A nanobody against a YbaB/EbfC family DNA-binding protein

The starting design was a nanobody of 121 residues, set against a helical surface of a YbaB/EbfC family DNA-binding protein from a Streptosporangiales bacterium. Nothing here was measured: every structure and every effect on binding is a prediction.

Target sequence: MSALDDLQTKAQAARDALDTPEGVVSELDSETGDVAGRFVALGSETPAQVLQQAGSDALTRAREYLVQARGALDDYVAACEQAKGSGGD

Starting nanobody: QVQLVESGGGLVQAGGSLRLSCAASGFTFSTYFMHWYRQAPGKEREWVAAIGSSGSSTHYADSVKGRFTISRDNAKNTVYLQMNSLKPEDTAVYYCNVLVRLSSGKFGEYWGQGTQVTVSA

Here is the predicted structure of the unmutated complex.
């Protein structure tokens, strides 16, 4: 019983820690658009297009992976809850 | 199905305050990161703020830091944006947003219909 609580607590802590990189990815996506706009203003359209396209693709994947990781940890917590149900709480 | 419904927008004088709400349904709200975006006329949609699932992790665009506060109430499935010291450049339609993990391993990105905020000089 306490062992299952300990596992669940650690998994929830790991899940909550994902809040920081999810927030940073959002900040990066916003700043990427701003920086790309400055390249366009300077007449450097190729660097702007590369940054915007590659940044969008990579940051989209990063956001998706973080959502998957959070979901997987939620699945693990659900398994801990299921195991605790057999323990009579 | 996922639904997001924004409210609380309106017309306000520069320097004033508004509080936006986003009521969420159709997913396990308490487990997801929530975002606010805005779109001014003729401009691309821009990210404003985000809040982690527990409400303790908050993130802001530089243009709103110190003036806007994002919060959530997981018991009411609602995310809020408190907007203080409003400026005419904050005039926009404000949207809440979530990226939801689907059972197939795919993702659904969902937006509300938006709420208009107009800040007059």
């Amino acid at each position: 019983m306490s062992a299952l609580d300990d596992l669940q607590t650690k998994a929830q802590a790991a899940r909550d820690a994902l809040d920081t990189p999810e927030g940073v990815v959002s900040e990066l996506d916003s700043e990427t658009g701003d920086v790309a706009g400055r390249f366009v203003a300077l007449g450097s359209e190729t660097p702007a297009q590369v940054l915007q396209q590659a940044g969008s693709d990579a940051l989209t994947r990063a956001r998706e992976y973080l959502v998957q990781a959070r979901g997987a940890l939620d699945d693990y917590v659900a398994a801990c809850e299921q195991a605790k149900g057999s323990g009579g709480d | 199905q996922v639904q997001l419904v924004e409210s609380g927008g309106g017309l306000v004088q520069a320097g004033g305050s508004l509080r936006l709400s986003c009521a969420a349904s159709g997913f396990t709200f308490s487990t997801y990161f929530m975002h606010w975006y805005r779109q001014a006329p003729g401009k691309e949609r821009e990210w404003v703020a985000a809040i982690g699932s527990s409400g303790s992790s908050t993130h802001y665009a530089d243009s709103v830091k110190g003036r806007f506060t994002i919060s959530r109430d997981n018991a009411k499935n609602t995310v809020y944006l408190q907007m203080n010291s409003l400026k005419p450049e904050d005039t926009a339609v404000y949207y809440c947003n979530v990226l939801v993990r689907l059972s197939s391993g795919k993702f659904g990105e969902y937006w509300g219909q938006g709420t208009q905020v107009t800040v007059s000089a």

Residues are numbered sequentially along each chain, without an antibody numbering scheme. The binder's CDR1 and CDR2 loops, helped by framework Trp47, lay mainly against the target's largely acidic stretch from Arg15 to Glu27. CDR3 covered a second helical stretch, from target Arg63 to Asp75. Each mutant was made from the best design so far, the incumbent, and compared with it. Mutations were always in the binder, and the residues they are said to touch belong to the target.

The first mutant had lysine in place of Phe107, a CDR3 residue that rested on target Glu64, Val67 and Gln68. This binder was predicted to grip the target about as well as before, and the incumbent stayed. Lysine kept only the contact with Glu64. A positive charge near that acid may have offset the loss of nonpolar contact.

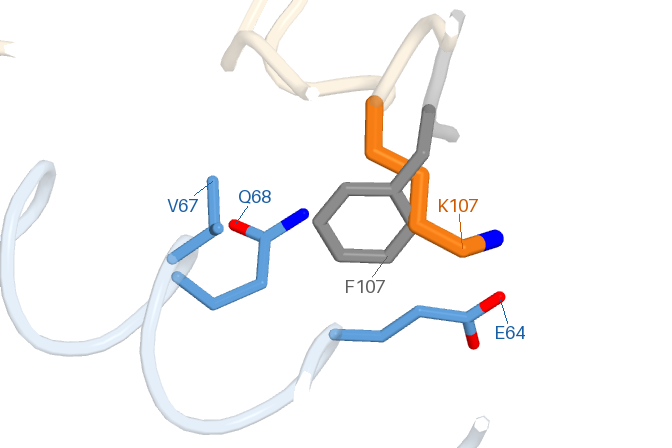
Lysine in place of Phe107 near target Glu64, Val67 and Gln68, with the old side chain gray, the new one orange and target residues blue. Throughout, dashed lines are the polar contacts of just the one model drawn; the discussion ignores those that don't recur across predictions.

Next came serine in place of Thr31 in CDR1, which only grazed target Arg15, Arg70 and Asp74. The model estimated that this boosted binding, and the mutant became the incumbent. Ser31 made a hydrogen bond to Arg15 through its backbone. Shedding threonine's methyl group perhaps let the loop settle closer.

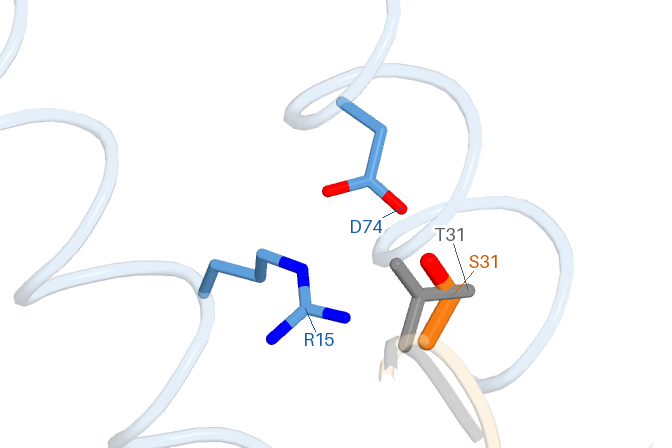
Serine in place of Thr31, with target Arg15 and Asp74.

Glycine was then tried in place of Ser57, a CDR2 residue lying against target Asp19. The result was likely a far poorer binder than the incumbent and was dropped. The model could not place it reliably on the target. Glycine may have loosened a loop already rich in small residues, since one lost contact seems too little to explain the fall.

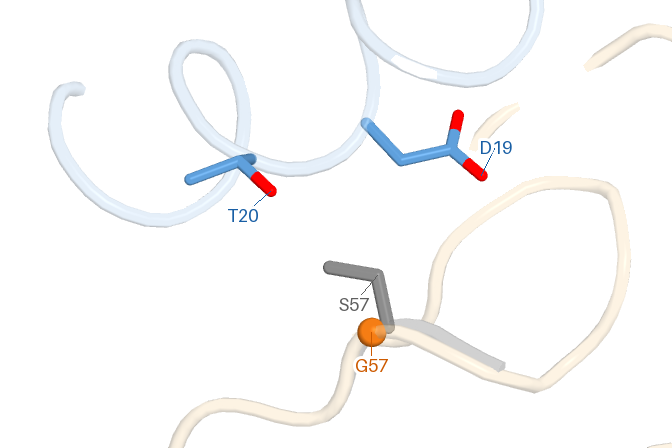
Glycine in place of Ser57, with target Asp19 and Thr20.

Another mutant combined leucine in place of Tyr32, tyrosine in place of Phe33, asparagine in place of Gly52 and leucine in place of Ser54. Phe33 had covered target Asp19, Glu22 and Gly23, while Tyr32 brushed Val67 and the other two brushed Asp19. This binder was predicted to hold the target much less firmly and was set aside. No dependable pose emerged. Added bulk around Asp19 was a plausible cause, though no single mutation could be blamed.

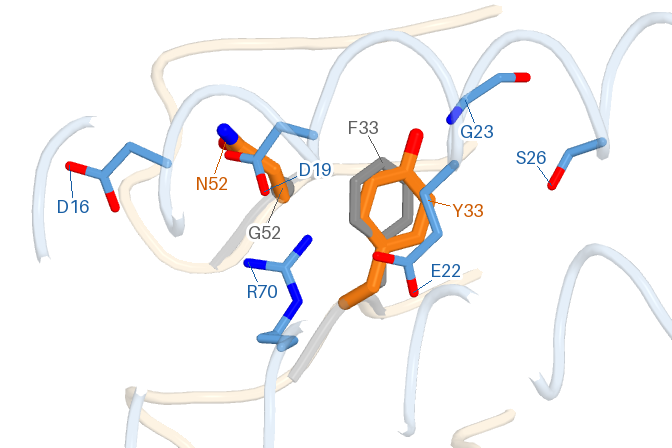
Tyrosine in place of Phe33 and asparagine in place of Gly52, laid onto the earlier design's pose near target Asp19, Glu22 and Gly23.

Methionine was put in place of Phe107, the ring on target Glu64, Val67 and Gln68. The modelled complex was more stable, and this mutant took over as incumbent. Met107 lay on Val67 and Gln68, and the binder's Arg101 gained contact with Gln68. A flexible, uncharged chain probably fitted the helix better than a rigid ring while keeping the nonpolar contact that lysine had given up.

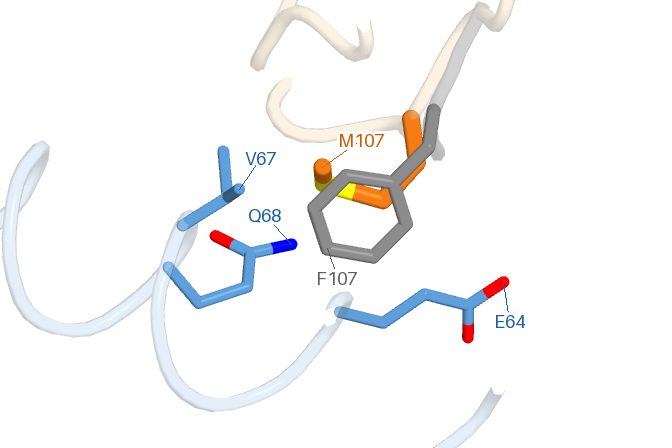
Methionine in place of Phe107, with target Glu64, Val67 and Gln68.

Valine in place of Phe33 removed the ring over target Asp19, Glu22 and Gly23. It seemed to enhance predicted affinity and was carried forward. Valine still touched Asp19 and Glu22, and new hydrogen bonds ran from binder His35 to Glu22 and from binder Ser53 to Asp19. The smaller side chain apparently let its polar neighbors reach the acids. This came despite binder Ser57 easing off Asp19 and binder Asp62 nearing the like-charged Glu27.

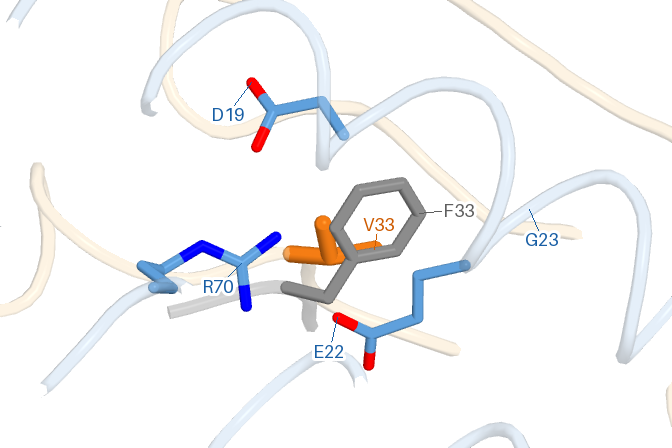
Valine in place of Phe33, with target Asp19, Glu22, Gly23 and Arg70.

The next mutant carried threonine in place of Tyr32, valine in place of Ala50, leucine in place of Gly52 and valine in place of Leu99. Leu99 had sat on target Arg63, Glu64 and Val67; the others had only glancing contacts, including Ala50 with Gly23 and Gly52 with Asp19. Its predicted grip was far worse, so the incumbent stood. Its placement was uncertain. Crowding at CDR2 or the shorter reach at position 99 could each have contributed.

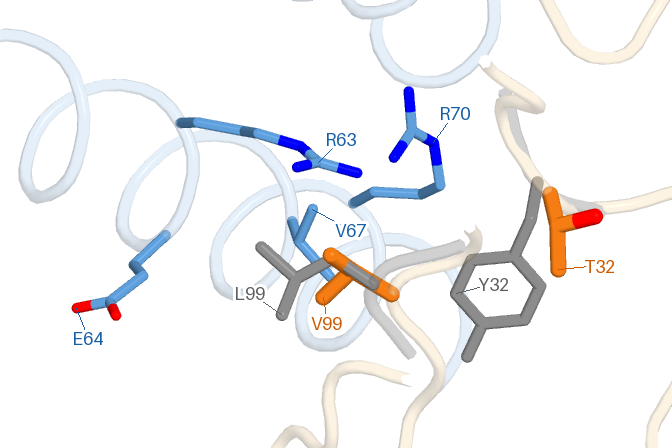
Valine in place of Leu99 and threonine in place of Tyr32, laid onto the earlier design's pose near target Arg63, Glu64, Val67 and Arg70.

Isoleucine was tried in place of Val100, a CDR3 residue just reaching target Val67. The model estimated little change in binding, and the mutation was not kept. Isoleucine was just as peripheral, which probably left its extra carbon little to do, although the backbone of binder Ser31 gained a hydrogen bond to Arg70.

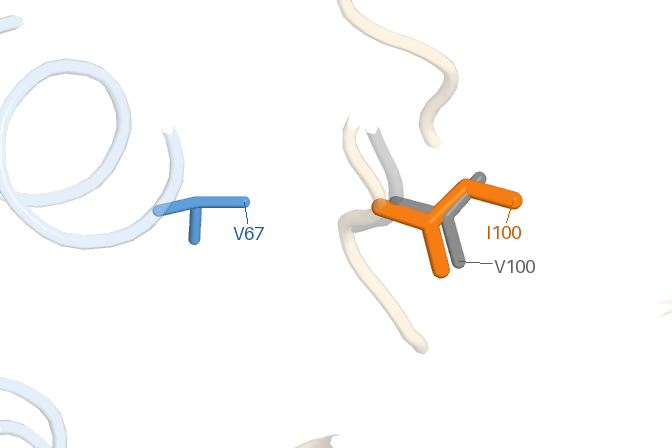
Isoleucine in place of Val100, with target Val67.

Then came asparagine in place of Tyr32, isoleucine in place of Val33, lysine in place of Ser53 and valine in place of Ser57. Val33 had rested on target Asp19 and Glu22, Ser53 had hydrogen-bonded to Asp19, and the other two were marginal. This was likely a much poorer binder and was discarded. The model found no convincing arrangement. Lysine might seem a good partner for Asp19, but a long chain may not fit where serine bonded at close range; the other mutations clouded that reading.

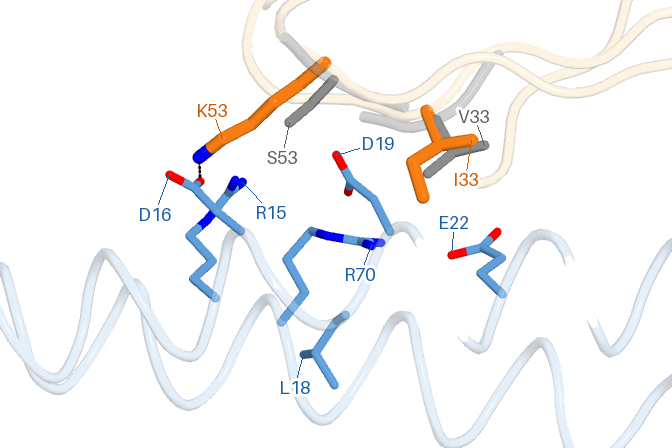
Lysine in place of Ser53 and isoleucine in place of Val33, with target Arg15, Asp19, Glu22 and Arg70.

A further mutant had aspartate in place of both Ser31 and Ser57, lysine in place of Asn97 and proline in place of Gly105. Ser31, Asn97 and Gly105 had hydrogen-bonded to target Arg15, Arg63 and Gln68 respectively, and Ser57 had skimmed Asp19 and Thr20. It was predicted to hold the target far less firmly and was not adopted. No trustworthy complex was obtained. Repulsion was a reasonable suspect, with Asp57 expected near Asp19 and Lys97 near Arg63, and proline may also have distorted CDR3.

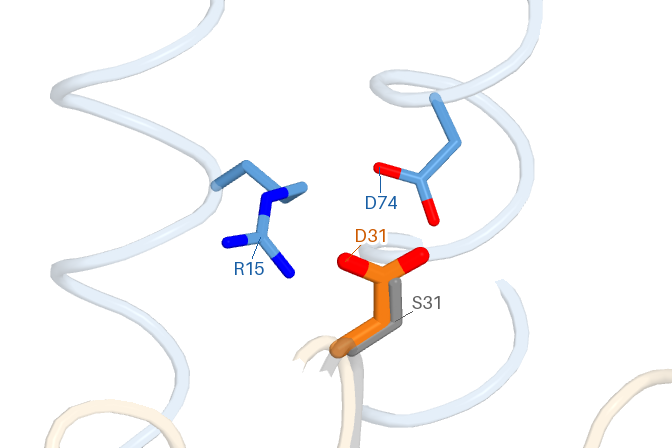
Aspartate in place of Ser31, with target Arg15 and Asp74.

Alanine in place of Tyr32, leucine in place of Val33, tyrosine in place of Leu99 and serine in place of Arg101 came together. Tyr32 had been marginal, Val33 lay on target Asp19 and Glu22, and Leu99 on Arg63, Glu64 and Val67. Arg101 had hydrogen-bonded to Gln68 and the Gly71 backbone and formed a salt bridge with Asp75. The computed complex was much less stable, leaving the incumbent in place. Leu33 and Tyr99 kept their predecessors' partners, but Ala32 lost touch and Ser101 scarcely reached the target. Binder Ser31 and His35 also lost their bonds to Arg15 and Glu22. Removing the arginine was probably part of the cost.

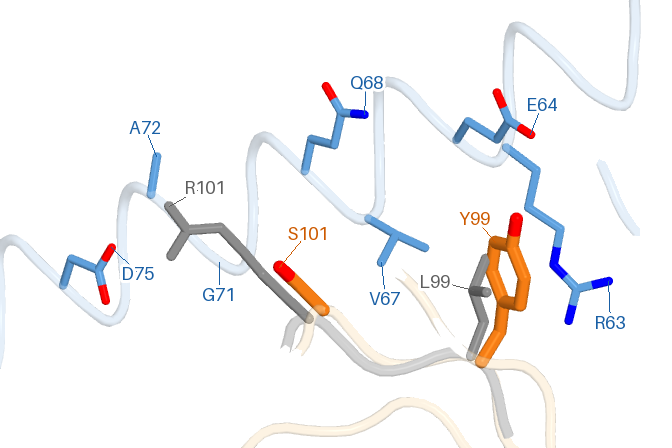
Tyrosine in place of Leu99 and serine in place of Arg101, with target Arg63, Val67, Gln68, Gly71 and Asp75.

Another combination put valine in place of Asn97, leucine in place of Val100, tryptophan in place of Arg101 and asparagine in place of Gly105. Val100 had grazed target Val67, while the others bonded to Arg63, Gln68, Gly71 and Asp75. The set sharply diminished predicted affinity and was rejected. Trp101 lay across Val67, Gln68 and Gly71 without replacing the salt bridge. Leu100 stayed peripheral, positions 97 and 105 lost steady contact, and binder His35 let go of Arg63. Nonpolar bulk apparently could not make up for the polar links.

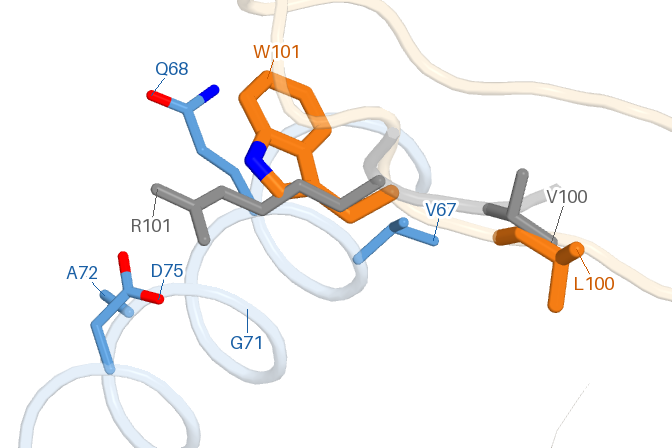
Tryptophan in place of Arg101 and leucine in place of Val100, with target Val67, Gln68, Gly71 and Asp75.

CDR1 then received glycine in place of Ser31, threonine in place of Tyr32, aspartate in place of Val33 and isoleucine in place of His35. Ser31 had bonded to target Arg15, Tyr32 was peripheral, Val33 touched Asp19 and Glu22, and His35 hydrogen-bonded to both Glu22 and Arg63. The predicted grip was much worse, and the incumbent remained. The mutant could not be positioned with confidence. An acid facing target acids and the loss of histidine's bonds were both plausible causes.

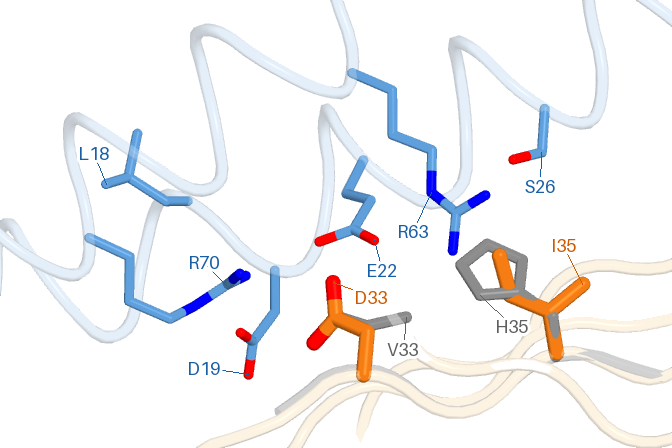
Isoleucine in place of His35 and aspartate in place of Val33, laid onto the earlier design's pose near target Asp19, Glu22 and Arg63.

Tyrosine alone was tried in place of Val33, over target Asp19 and Glu22. The model estimated that it greatly diminished binding, and valine stayed. Tyrosine touched both acids and Gly23, and even hydrogen-bonded to the target backbone. Yet binder His35 lost its bond to Glu22, and binder Ser53 its bonds to Asp19. As with phenylalanine, a ring here seemed to obstruct more useful contacts by its neighbors.

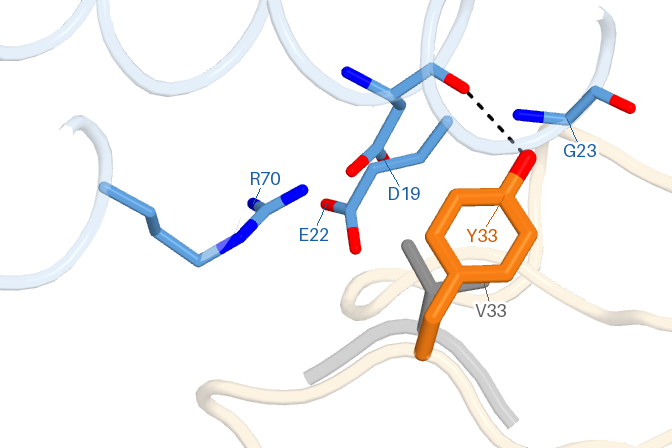
Tyrosine in place of Val33, with target Asp19, Glu22, Gly23 and Arg70.

Arginine went in place of Ser54, which sat at the fringe of target Asp19. This mutant was likely on par with the incumbent and did not replace it. Arg54 formed a salt bridge with Asp16, and binder His35 gained a hydrogen bond to Ser26. However, the arginine also approached the target's Arg15, so attraction and repulsion may have cancelled.

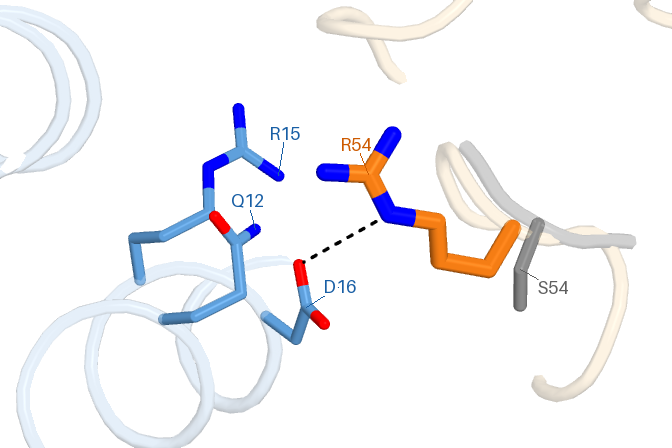
Arginine in place of Ser54, with target Gln12, Arg15 and Asp16.

Methionine was put in place of His35, the link between target Glu22 and Arg63. The binder was predicted to hold the target far less firmly, so histidine was retained. No reliable binding mode appeared. Histidine can both donate and accept hydrogen bonds, which suits a spot between an acid and a base, and methionine presumably could not fill that role.

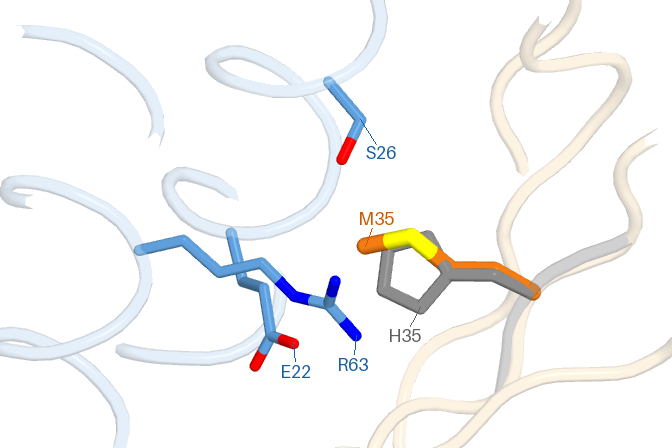
Methionine in place of His35, laid onto the earlier design's pose near target Glu22, Ser26 and Arg63.

The next mutant had asparagine in place of Tyr32, glutamate in place of Asn97, leucine in place of Val100 and glycine in place of Lys106. Asn97 had hydrogen-bonded to target Arg63, Tyr32 and Val100 were marginal, and Lys106 had no lasting contact. The modelled complex was more stable, and all four mutations passed into the new incumbent. Glu97 formed a salt bridge with Arg63, while binder Glu109 lost its own; the other new residues touched the target only lightly. A better placed charge partner for Arg63 was the likeliest explanation, though that mutation was never tested alone.

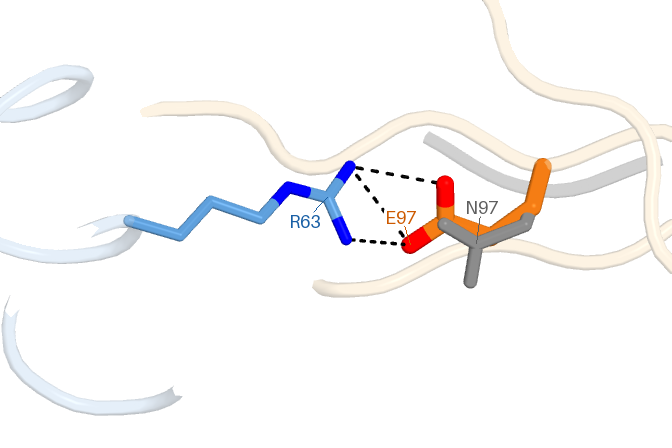
Glutamate in place of Asn97, with target Arg63.

Alanine in place of both Val33 and Leu99 was combined with asparagine in place of Glu97 and phenylalanine in place of Met107. Val33 had lain on target Asp19 and Glu22, Glu97 had paired with Arg63, and Leu99 and Met107 had together covered Arg63, Glu64, Val67 and Gln68. The combination seemed to diminish predicted affinity and was not kept. Both alanines made only faint contact, Asn97 returned to a hydrogen bond with Arg63, and Phe107 missed Gln68. Binder Glu109 regained its salt bridge and the Gly106 backbone bonded to Gln68, but these apparently did not offset the thinner packing.

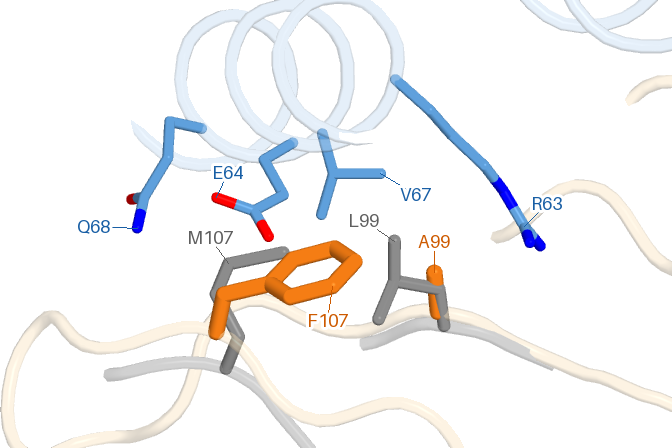
Phenylalanine in place of Met107 and alanine in place of Leu99, with target Arg63, Glu64, Val67 and Gln68.

The best design overall was therefore the incumbent carrying Ser31, Asn32, Val33, Glu97, Leu100, Gly106 and Met107. It was predicted to bind far better than the starting nanobody, with a confidently modelled interface.

Final nanobody: QVQLVESGGGLVQAGGSLRLSCAASGFTFSSNVMHWYRQAPGKEREWVAAIGSSGSSTHYADSVKGRFTISRDNAKNTVYLQMNSLKPEDTAVYYCEVLLRLSSGGMGEYWGQGTQVTVSA

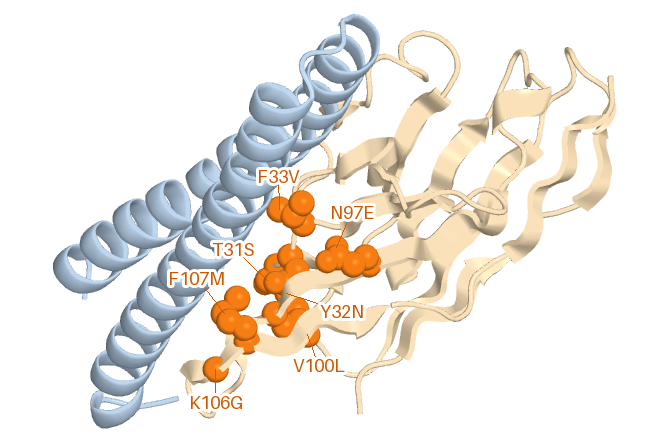
The whole final complex, with the target pale blue, the binder pale orange and side chains that differ from the start as orange spheres.

Against the target's Asp19 and Glu22, the predictions favored a compact nonpolar side chain at binder position 33, leaving room for the hydrogen bonds of Ser53 and His35, the latter also reaching target Arg63. They favored serine at 31, with its backbone bonded to target Arg15, and serine over glycine at 57. On the other helix they favored flexible nonpolar cover of target Val67, from methionine at 107 and probably leucine at 99. On evidence from combined mutations only, they also favored an acid at 97 facing Arg63 and arginine at 101 reaching Asp75. Binder Trp47 and His59 supplied further packing and Lys65 paired with target Glu27, but none was varied. The predictions argued against aromatic rings at 33, nonpolar replacements for His35 and, less certainly, extra bulk at 52 and 53 or like charges facing Asp19 and Arg63.